# Side-chain swaps in a nanobody against a phosphoribosyltransferase domain-containing protein

The target is a phosphoribosyltransferase domain-containing protein from the Patescibacteria group.

Target sequence: MLEYFGLKICGLTRKLPLIPISKNTKIASFNILGDAELTEKVATELSKRLKKYKFDYLVGPEVKVVPLIHELATKLRHKKYVICRKSVKPYMASPTILKPLSHFPKHVRPLVIDGADKEMLSGKKVVIVDDVVSTGVTIRMIKYLMDKIGAKVVATVAIIRQGEKQFDEIENFIYLAELPIFKETTI

Starting nanobody, numbered sequentially along the chain: QVQLQESGGGLVQAGGSLRLSCAASGRTDGVNAMGWFRQAPGKEREFVAAVLLRSGSSYNADSVKGRFTISRDNAKNTVSLQMNSLKPEDTAVYYCAASPVMSTYPSDDQYWGQGTQVTVSS

Predicted structure:
């Protein structure tokens, strides 16, 4: 039987299932994918928060955040945005690959962008977009990839920050809500 | 309809402890979470701690983490809040809440107690 957590965000409420991630730990599982109403409201709010930054492109990972990045780009009147892929794809002419560091969790996938995206981003200012930031590994990997190709990250945005901060090096971090990590108390 | 009765409030010096209790009665079959909110003068009601009644999983607000412990007794339909290392900033009316869905914000689907005053003097 699933337990639920009520989230209030952008004037909307959502009922999030609590999912076990270990023996004594549950998280409220947030999934924006398929939620057109919330995606529009989140993009509107993030676009307002980003007006004080001057930048050229949004960058984020596949897959769940892609509709948000698209909506946000439209609201900012950007004509293009970049999605980091998790593997090299057959259509890529000149992929740049960033492999995870060996001490990262084993499920962490590489980040890959094609040469056309690298050329577009090089020398430009970018904002990183993710849906949920928990450990910050994805954000750090995107930051490393941007440094490698000569793009400057000026801010990072997310919908949700989940759990305790592990990496305080995320400059200009903007998020709209926090979600807890639930611990069972064994008696 | 659910009725909630708080007890255990009072005056305590900084560094001291109090234990709040909340007993639920009435039609409790739709109640899946119980917890505590607090309201200081001139401020909005804020989340303190909550527990899921089926699993015992709990969550504390950051401001009380490590100092407050919420526990449940399903046989008596009660929850308790053990409040240790109290600070003047903890002074507020503490409200018990019961709800079908755990949340950290006040909502229309919650039942509320009348509140119990906690005052922490320096």
């Amino acid at each position: 039987m699933l337990e639920y957590f009520g989230l209030k965000i952008c004037g909307l409420t959502r009922k999030l299932p609590l999912i076990p991630i270990s023996k004594n730990t549950k998280i409220a599982s947030f999934n924006i994918l398929g939620d057109a109403e919330l995606t529009e409201k989140v993009a509107t709010e993030l676009s307002k928060r980003l007006k004080k930054y001057k930048f050229d492109y949004l960058v984020g990972p596949e897959v769940k955040v892609v509709p948000l990045i698209h909506e946000l780009a439209t609201k900012l009147r950007h004509k293009k945005y970049v999605i980091c892929r998790k593997s090299v794809k057959p259509y890529m002419a000149s992929p740049t690959i960033l492999k995870p560091l060996s001490h990262f969790p084993k499920h962490v996938r590489p980040l890959v962008i094609d040469g056309a995206d690298k050329e577009m981003l090089s020398g430009k200012k970018v904002v990183i977009v993710d849906d949920v930031v928990s450990t910050g590994v994805t954000i750090r990997m995107i930051k490393y990839l941007m440094d490698k190709i000569g793009a400057k990250v000026v801010a990072t945005v997310a919908i949700i920050r989940q759990g305790e901060k592990q990496f305080d090096e995320i400059e200009n971090f903007i998020y709209l809500a926090e979600l807890p990590i639930f611990k069972e108390t064994t008696i | 309809q659910v009725q909630l009765q708080e007890s255990g409030g009072g005056l305590v010096q900084a560094g001291g402890s109090l234990r709040l209790s909340c007993a639920a009665s009435g039609r409790t079959d739709g109640v899946n979470a119980m917890g505590w909110f607090r309201q200081a003068p001139g401020k909005e009601r804020e989340f303190v701690a909550a527990v899921l009644l089926r699993s015992g999983s709990s969550y504390n607000a950051d401001s009380v983490k490590g100092r407050f412990t919420i526990s449940r007794d399903n046989a008596k339909n009660t929850v308790s809040l053990q409040m240790n290392s109290l600070k003047p900033e903890d002074t507020a009316v503490y409200y018990c809440a019961a709800s079908p869905v755990m949340s950290t914000y006040p909502s229309d689907d919650q039942y509320w107690g009348q509140g119990t005053q906690v005052t922490v003097s320096s």

All structures and binding changes described here are computed predictions, not experimental observations.

Step 1. With V101S in CDR3, the nanobody is predicted to bind far more weakly than the starting design. Its Val101 rests against target Tyr4, Phe5 and Lys15, whereas the serine variant cannot be placed reliably on the target. A small polar side chain is probably a poor substitute for valine on this largely nonpolar patch. The starting design remains the incumbent.

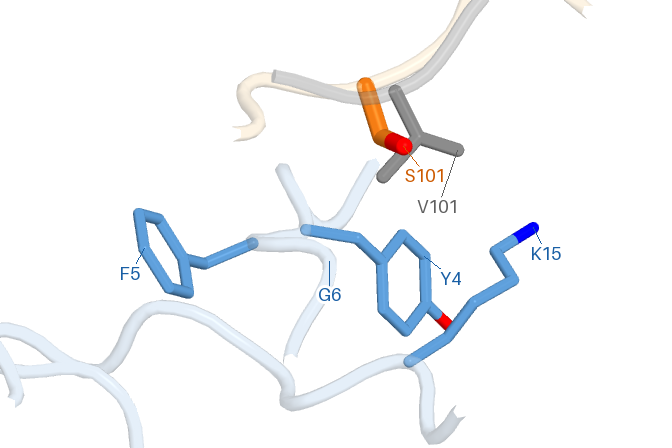
V101S beside target Tyr4, Phe5, Gly6 and Lys15, with the old side chain gray, the new one orange and target residues blue. Only one of the repeated predictions is pictured each time, with dashes for its possible hydrogen bonds; the text goes by what most predictions agree on, which may be fewer bonds.

Step 2. The CDR3 swap M102L gives a better predicted binder. Like methionine, leucine touches target Phe5 and Phe182 and makes a backbone-to-backbone hydrogen bond with Gly6, but it adds a similar bond with Tyr4. Binder Arg54 also gains a hydrogen bond to the backbone of target Met1, while binder Ser58 loses its backbone bond to target Lys183 and binder Val101 slips off target Phe5. Closer backbone pairing with the target strand may outweigh those losses. This variant becomes the incumbent.

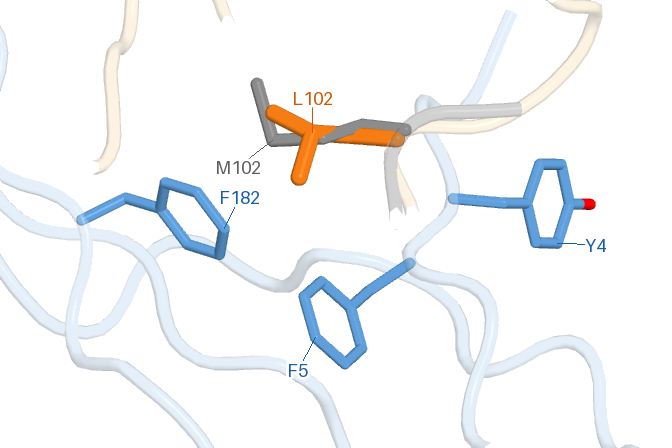
M102L with target Tyr4, Phe5 and Phe182.

Step 3. S55T, in CDR2, underperforms the incumbent in silico by a wide margin. Ser55 hydrogen-bonds to target Glu3 through both backbone and side chain, and threonine loses the backbone bond. The bond from binder Leu102 to target Tyr4 goes too, although binder Val101 regains target Phe5. The site seems to tolerate little added bulk, even a methyl group, so serine stays.

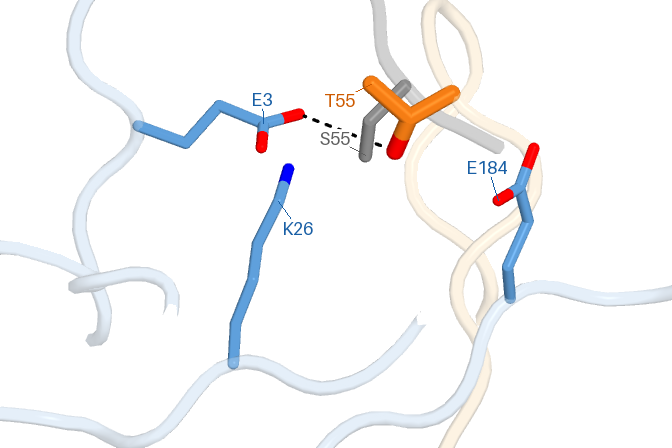
S55T with target Glu3, Lys26 and Glu184.

Step 4. A variant combining S55H and S58A in CDR2 is expected to be a much weaker binder. No dependable bound arrangement emerges. Ser55 holds target Glu3 in the incumbent, while Ser58 only grazes target Phe182 and Lys183. That contrast and step 3 make histidine the likelier cause, but the swaps are not tested separately. Both are dropped.

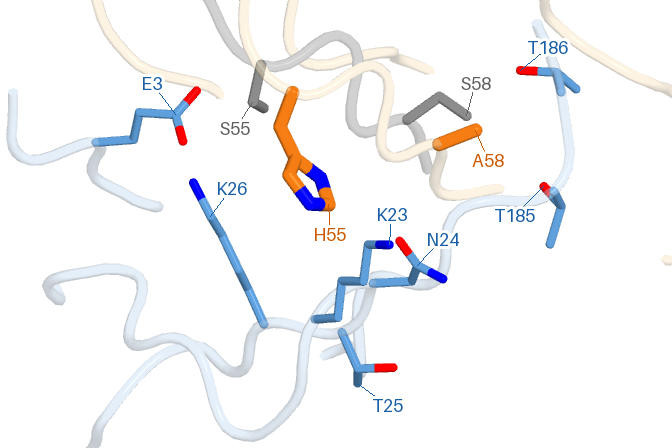
S55H and S58A with target Glu3, Lys26, Thr185 and nearby residues.

Step 5. Pairing L52E in CDR2 with Y105L in CDR3 yields a far poorer predicted binder, whose position on the target is uncertain. Binder Leu52 lies against target Glu3 and Leu18, so a glutamate there would bring negative charge near both an acid and a nonpolar side chain. Binder Tyr105 covers target Gly6, Leu7, Lys8 and Thr13, a stretch that leucine may be too short to span. Either swap could be responsible, and neither is kept.

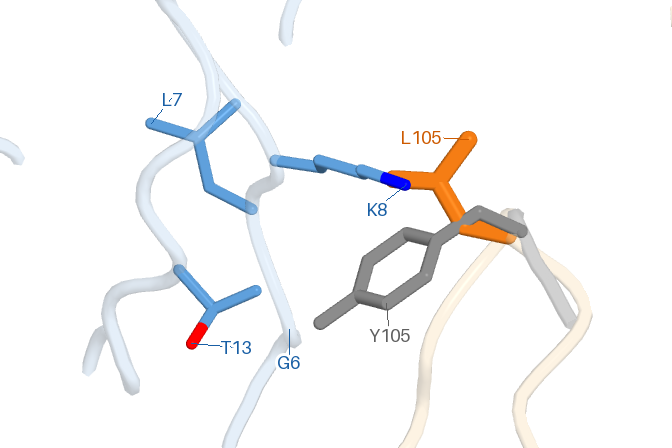
Y105L with target Gly6, Leu7, Lys8 and Thr13, the variant laid onto the earlier design's pose.

Step 6. L102Y alone is predicted to bind much more weakly. Binder Leu102 fits against target Phe5 and Phe182 while its backbone pairs with Tyr4 and Gly6, but tyrosine leaves the complex without a convincing structure. Its large, rigid ring may crowd the target's aromatic side chains and prevent that pairing. The incumbent keeps leucine.

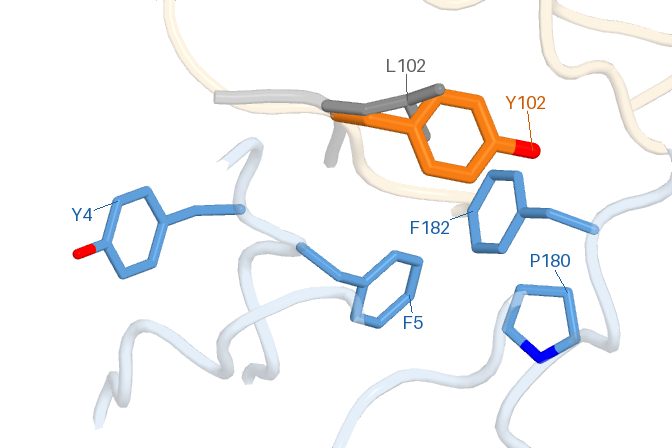
L102Y with target Tyr4, Phe5, Pro180 and Phe182.

Step 7. Together, S57A, S58F and S103H outperform the incumbent in silico. Where Ser58 makes only a glancing contact, Phe58 lies along target Lys183, Glu184 and Thr185 and restores the backbone bond with Lys183. Binder Ala57 and His103 touch the target more lightly than the serines they replace. Binder Arg54 trades its bond to target Met1 for a backbone bond to Glu3, and binder Tyr105 gains a bond to the backbone of target Gly6 but leaves Thr13. The new ring is a plausible source of the gain, though it is not isolated. All three swaps pass into the new incumbent.

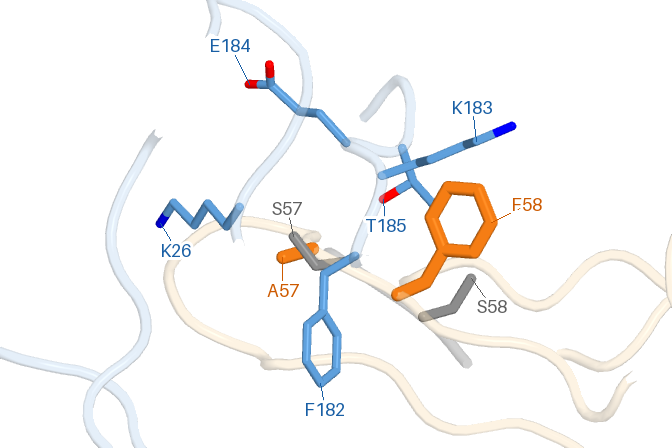
S58F and S57A with target Lys26 and the stretch from Phe182 to Thr185.

Step 8. The set R54Y, F58Q and V101F makes a far poorer predicted binder. Binder Tyr54 still touches target Met1 and Glu3 but lacks the backbone bond to Glu3. Binder Gln58 keeps the backbone pairing with target Lys183 and hydrogen-bonds to Thr185, yet gives up the ring's broad contact. Binder Phe101 reaches target Tyr4 and Lys15 but misses Phe5. Each swap sacrifices something, so the cause may be shared, and the incumbent stands.

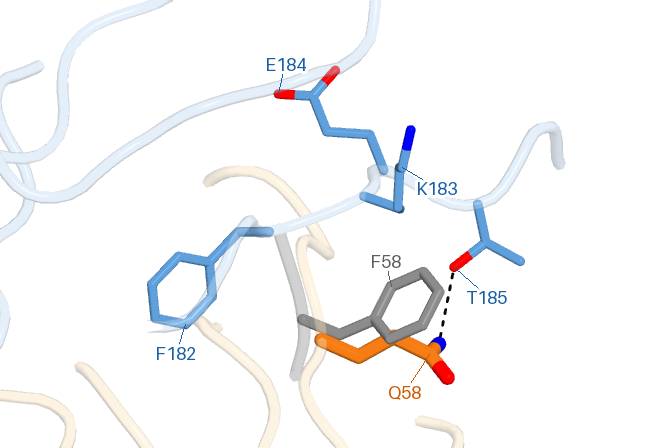
F58Q with target Phe182, Lys183, Glu184 and Thr185.

Step 9. With L53F, R54I and F58M, all in CDR2, the nanobody is expected to be a weaker binder. Position 53 scarcely meets target Glu3 with either side chain, and Ile54 preserves the contacts of arginine. Met58 retains the backbone bond to target Lys183 but lies only against Thr185, while binder Ala57 moves onto target Glu184. Reduced coverage of this target loop is the most evident loss and may explain the result. None of the swaps is retained.

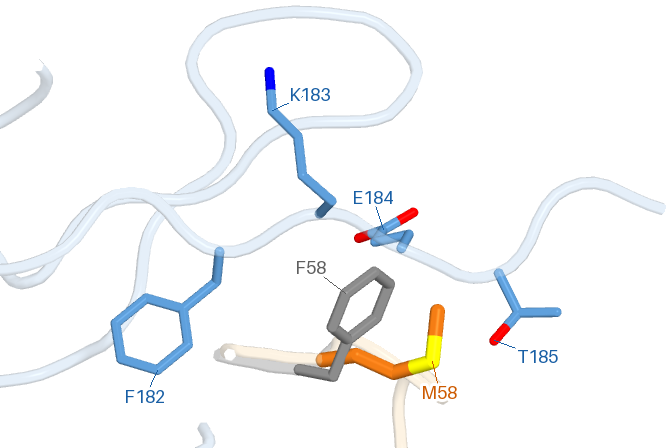
F58M with target Phe182, Lys183, Glu184 and Thr185.

Step 10. The combination R54V, S55R and F58W underperforms in silico. Binder Trp58 keeps the contacts of phenylalanine and adds a hydrogen bond to target Thr185, which points suspicion at the other swaps. Val54 loses target Met1 and only brushes Glu3. Arg55 forfeits serine's hydrogen bonds to Glu3 and brings positive charge near target Lys26. Any benefit from tryptophan is hidden, and the incumbent is unchanged.

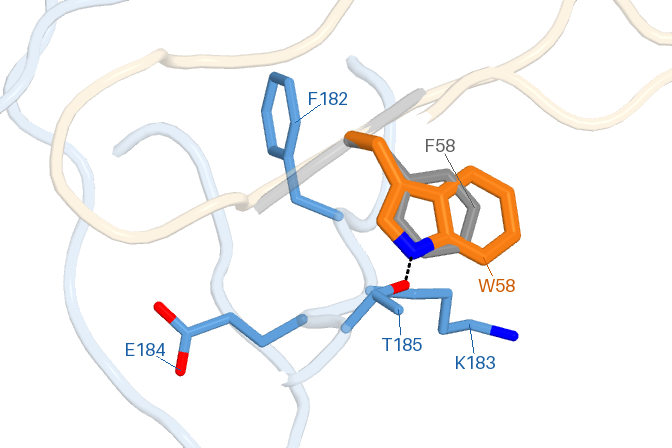
F58W with target Phe182, Lys183, Glu184 and Thr185.

Step 11. A variant carrying S55K, Y59W and Y105F is predicted to bind far more weakly. Binder Lys55 makes no hydrogen bond to target Glu3, and the neighbouring Arg54 loses its backbone bond to that residue too. In CDR2, Trp59 meets target Pro180 and Phe182 just as tyrosine does. Binder Phe105 stays against target Gly6, Leu7 and Lys8 but no longer bonds to the Gly6 backbone. The lost hydrogen bonds offer one explanation, and all three swaps are discarded.

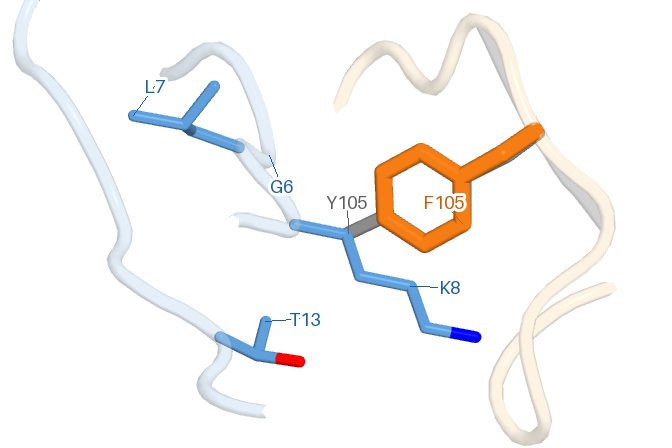
Y105F with target Gly6, Leu7, Lys8 and Thr13.

Step 12. S55R, F58S and Y105L together are expected to make a much weaker binder. Binder Arg55 forms a salt bridge with target Glu184 but sits near Lys26, and the hydrogen bonds from positions 54 and 55 to target Glu3 vanish. Binder Ser58 keeps hold only of target Thr185, and Leu105 finds no lasting contact. A new salt bridge apparently cannot repay losses spread across the interface, so the incumbent holds.

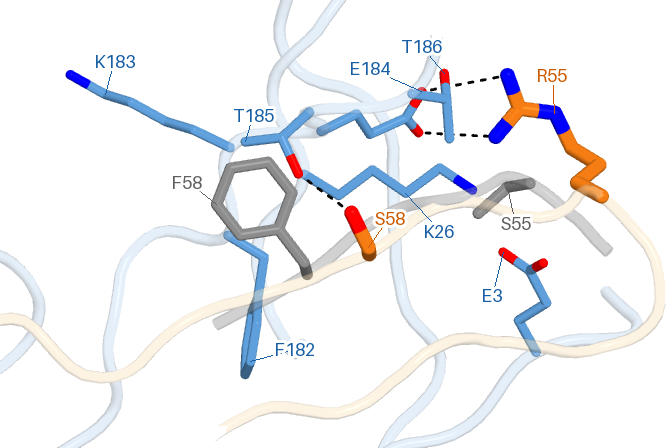
F58S and S55R with target Glu3, Lys26 and the stretch from Phe182 to Thr186.

Step 13. With L52F and L102S, the nanobody is predicted to bind more tightly. Phe52 keeps leucine's contacts with target Glu3 and Leu18 and extends to Tyr4 and Phe182. Ser102 gives up side-chain contact with target Phe5 and Phe182 but preserves the backbone pairing, and binder Tyr59 now reaches Phe5. The swaps may be complementary, with aromatic rings taking over the surface that leucine vacates. The gain comes despite lost hydrogen bonds from binder Arg54 to target Glu3 and from binder Tyr105 to target Gly6. This design becomes the incumbent.

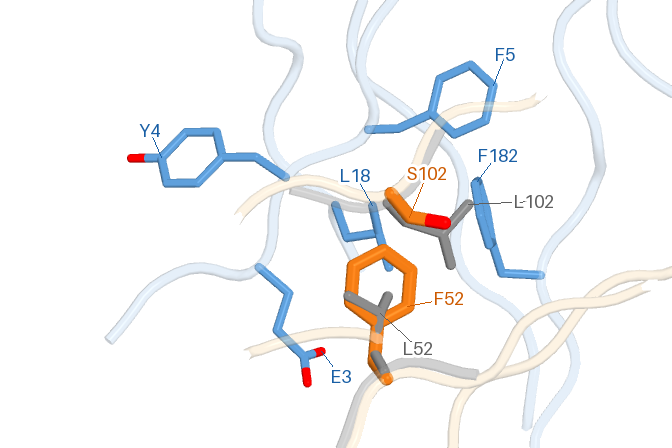
L52F and L102S with target Glu3, Tyr4, Phe5, Leu18 and Phe182.

Step 14. Combining F52L, Y59W and S102L produces a far poorer predicted binder. Binder Leu52 no longer reaches target Tyr4 or Phe182, and Leu102 recovers Phe5 but not Phe182. Because the two leucines undo step 13, this variant differs from the step 7 design only by Trp59. Its deficit is larger than the reversal alone would suggest, hinting that tryptophan carries a cost of its own. The contacts do not show why, since it touches the same target residues as Tyr59. The incumbent stays.

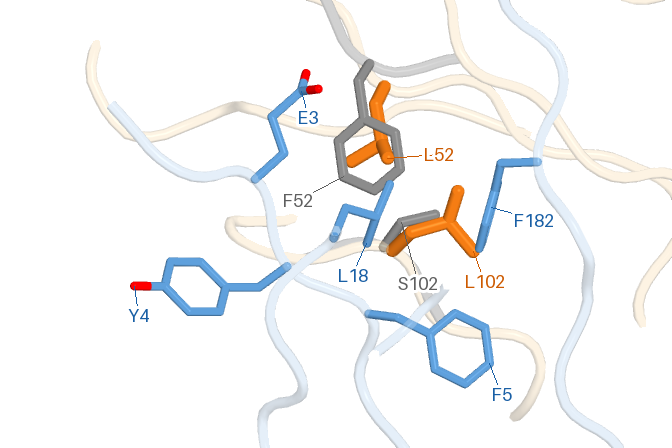
F52L and S102L with target Glu3, Tyr4, Phe5, Leu18 and Phe182.

Step 15. The CDR2 pair A57R and F58T underperforms heavily in silico. Binder Arg57 makes fuller contact than alanine with target Lys26, Phe182, Lys183 and Glu184, but sets its positive charge beside Lys26. Binder Thr58 hydrogen-bonds to target Thr185 while losing both the ring's contacts and the backbone bond to Lys183. Repulsion and poorer loop coverage could both contribute, and neither swap is adopted.

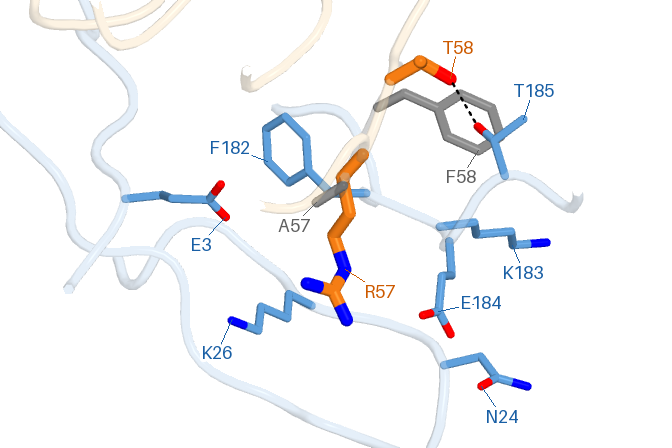
A57R and F58T with target Glu3, Asn24, Lys26 and the stretch from Phe182 to Thr185.

The best design is that of step 13, which carries L52F, S57A, S58F, M102S and S103H. It is predicted to bind far more tightly than the starting nanobody, and its interface is modelled with confidence.

Final sequence: QVQLQESGGGLVQAGGSLRLSCAASGRTDGVNAMGWFRQAPGKEREFVAAVFLRSGAFYNADSVKGRFTISRDNAKNTVSLQMNSLKPEDTAVYYCAASPVSHTYPSDDQYWGQGTQVTVSS

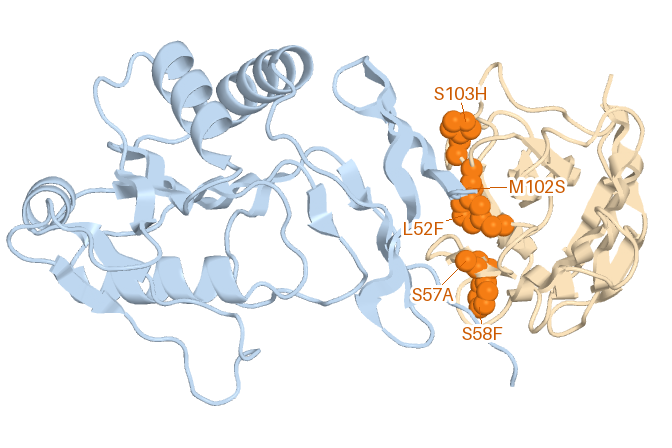
The final complex, with the target pale blue, the binder pale orange and the side chains that differ from the start as orange spheres.

Against this target, the predictions favor a binder that pairs its backbone with both the strand at target Tyr4 and Gly6 and the loop at target Lys183, using binder positions 102 and 58 respectively. Position 102 accepts leucine, or serine when Phe52 is present, but not tyrosine. Aromatic side chains appear to suit the surrounding surface: binder Phe52 against target Tyr4, Leu18 and Phe182, Phe58 along target Lys183 to Thr185, and Tyr59 over target Phe5, Pro180 and Phe182. The predictions also favor keeping a small serine at 55 to hydrogen-bond with target Glu3, a nonpolar valine at 101, and tyrosine at 105 near target Lys8.

The clearest things to avoid, each tested alone, are serine at 101, threonine at 55 and tyrosine at 102. Evidence from combined swaps is less certain, but it argues against positive charge at 55 or 57 near target Lys26, an acid at 52, tryptophan at 59, and giving up the aromatic ring at 58 or 105.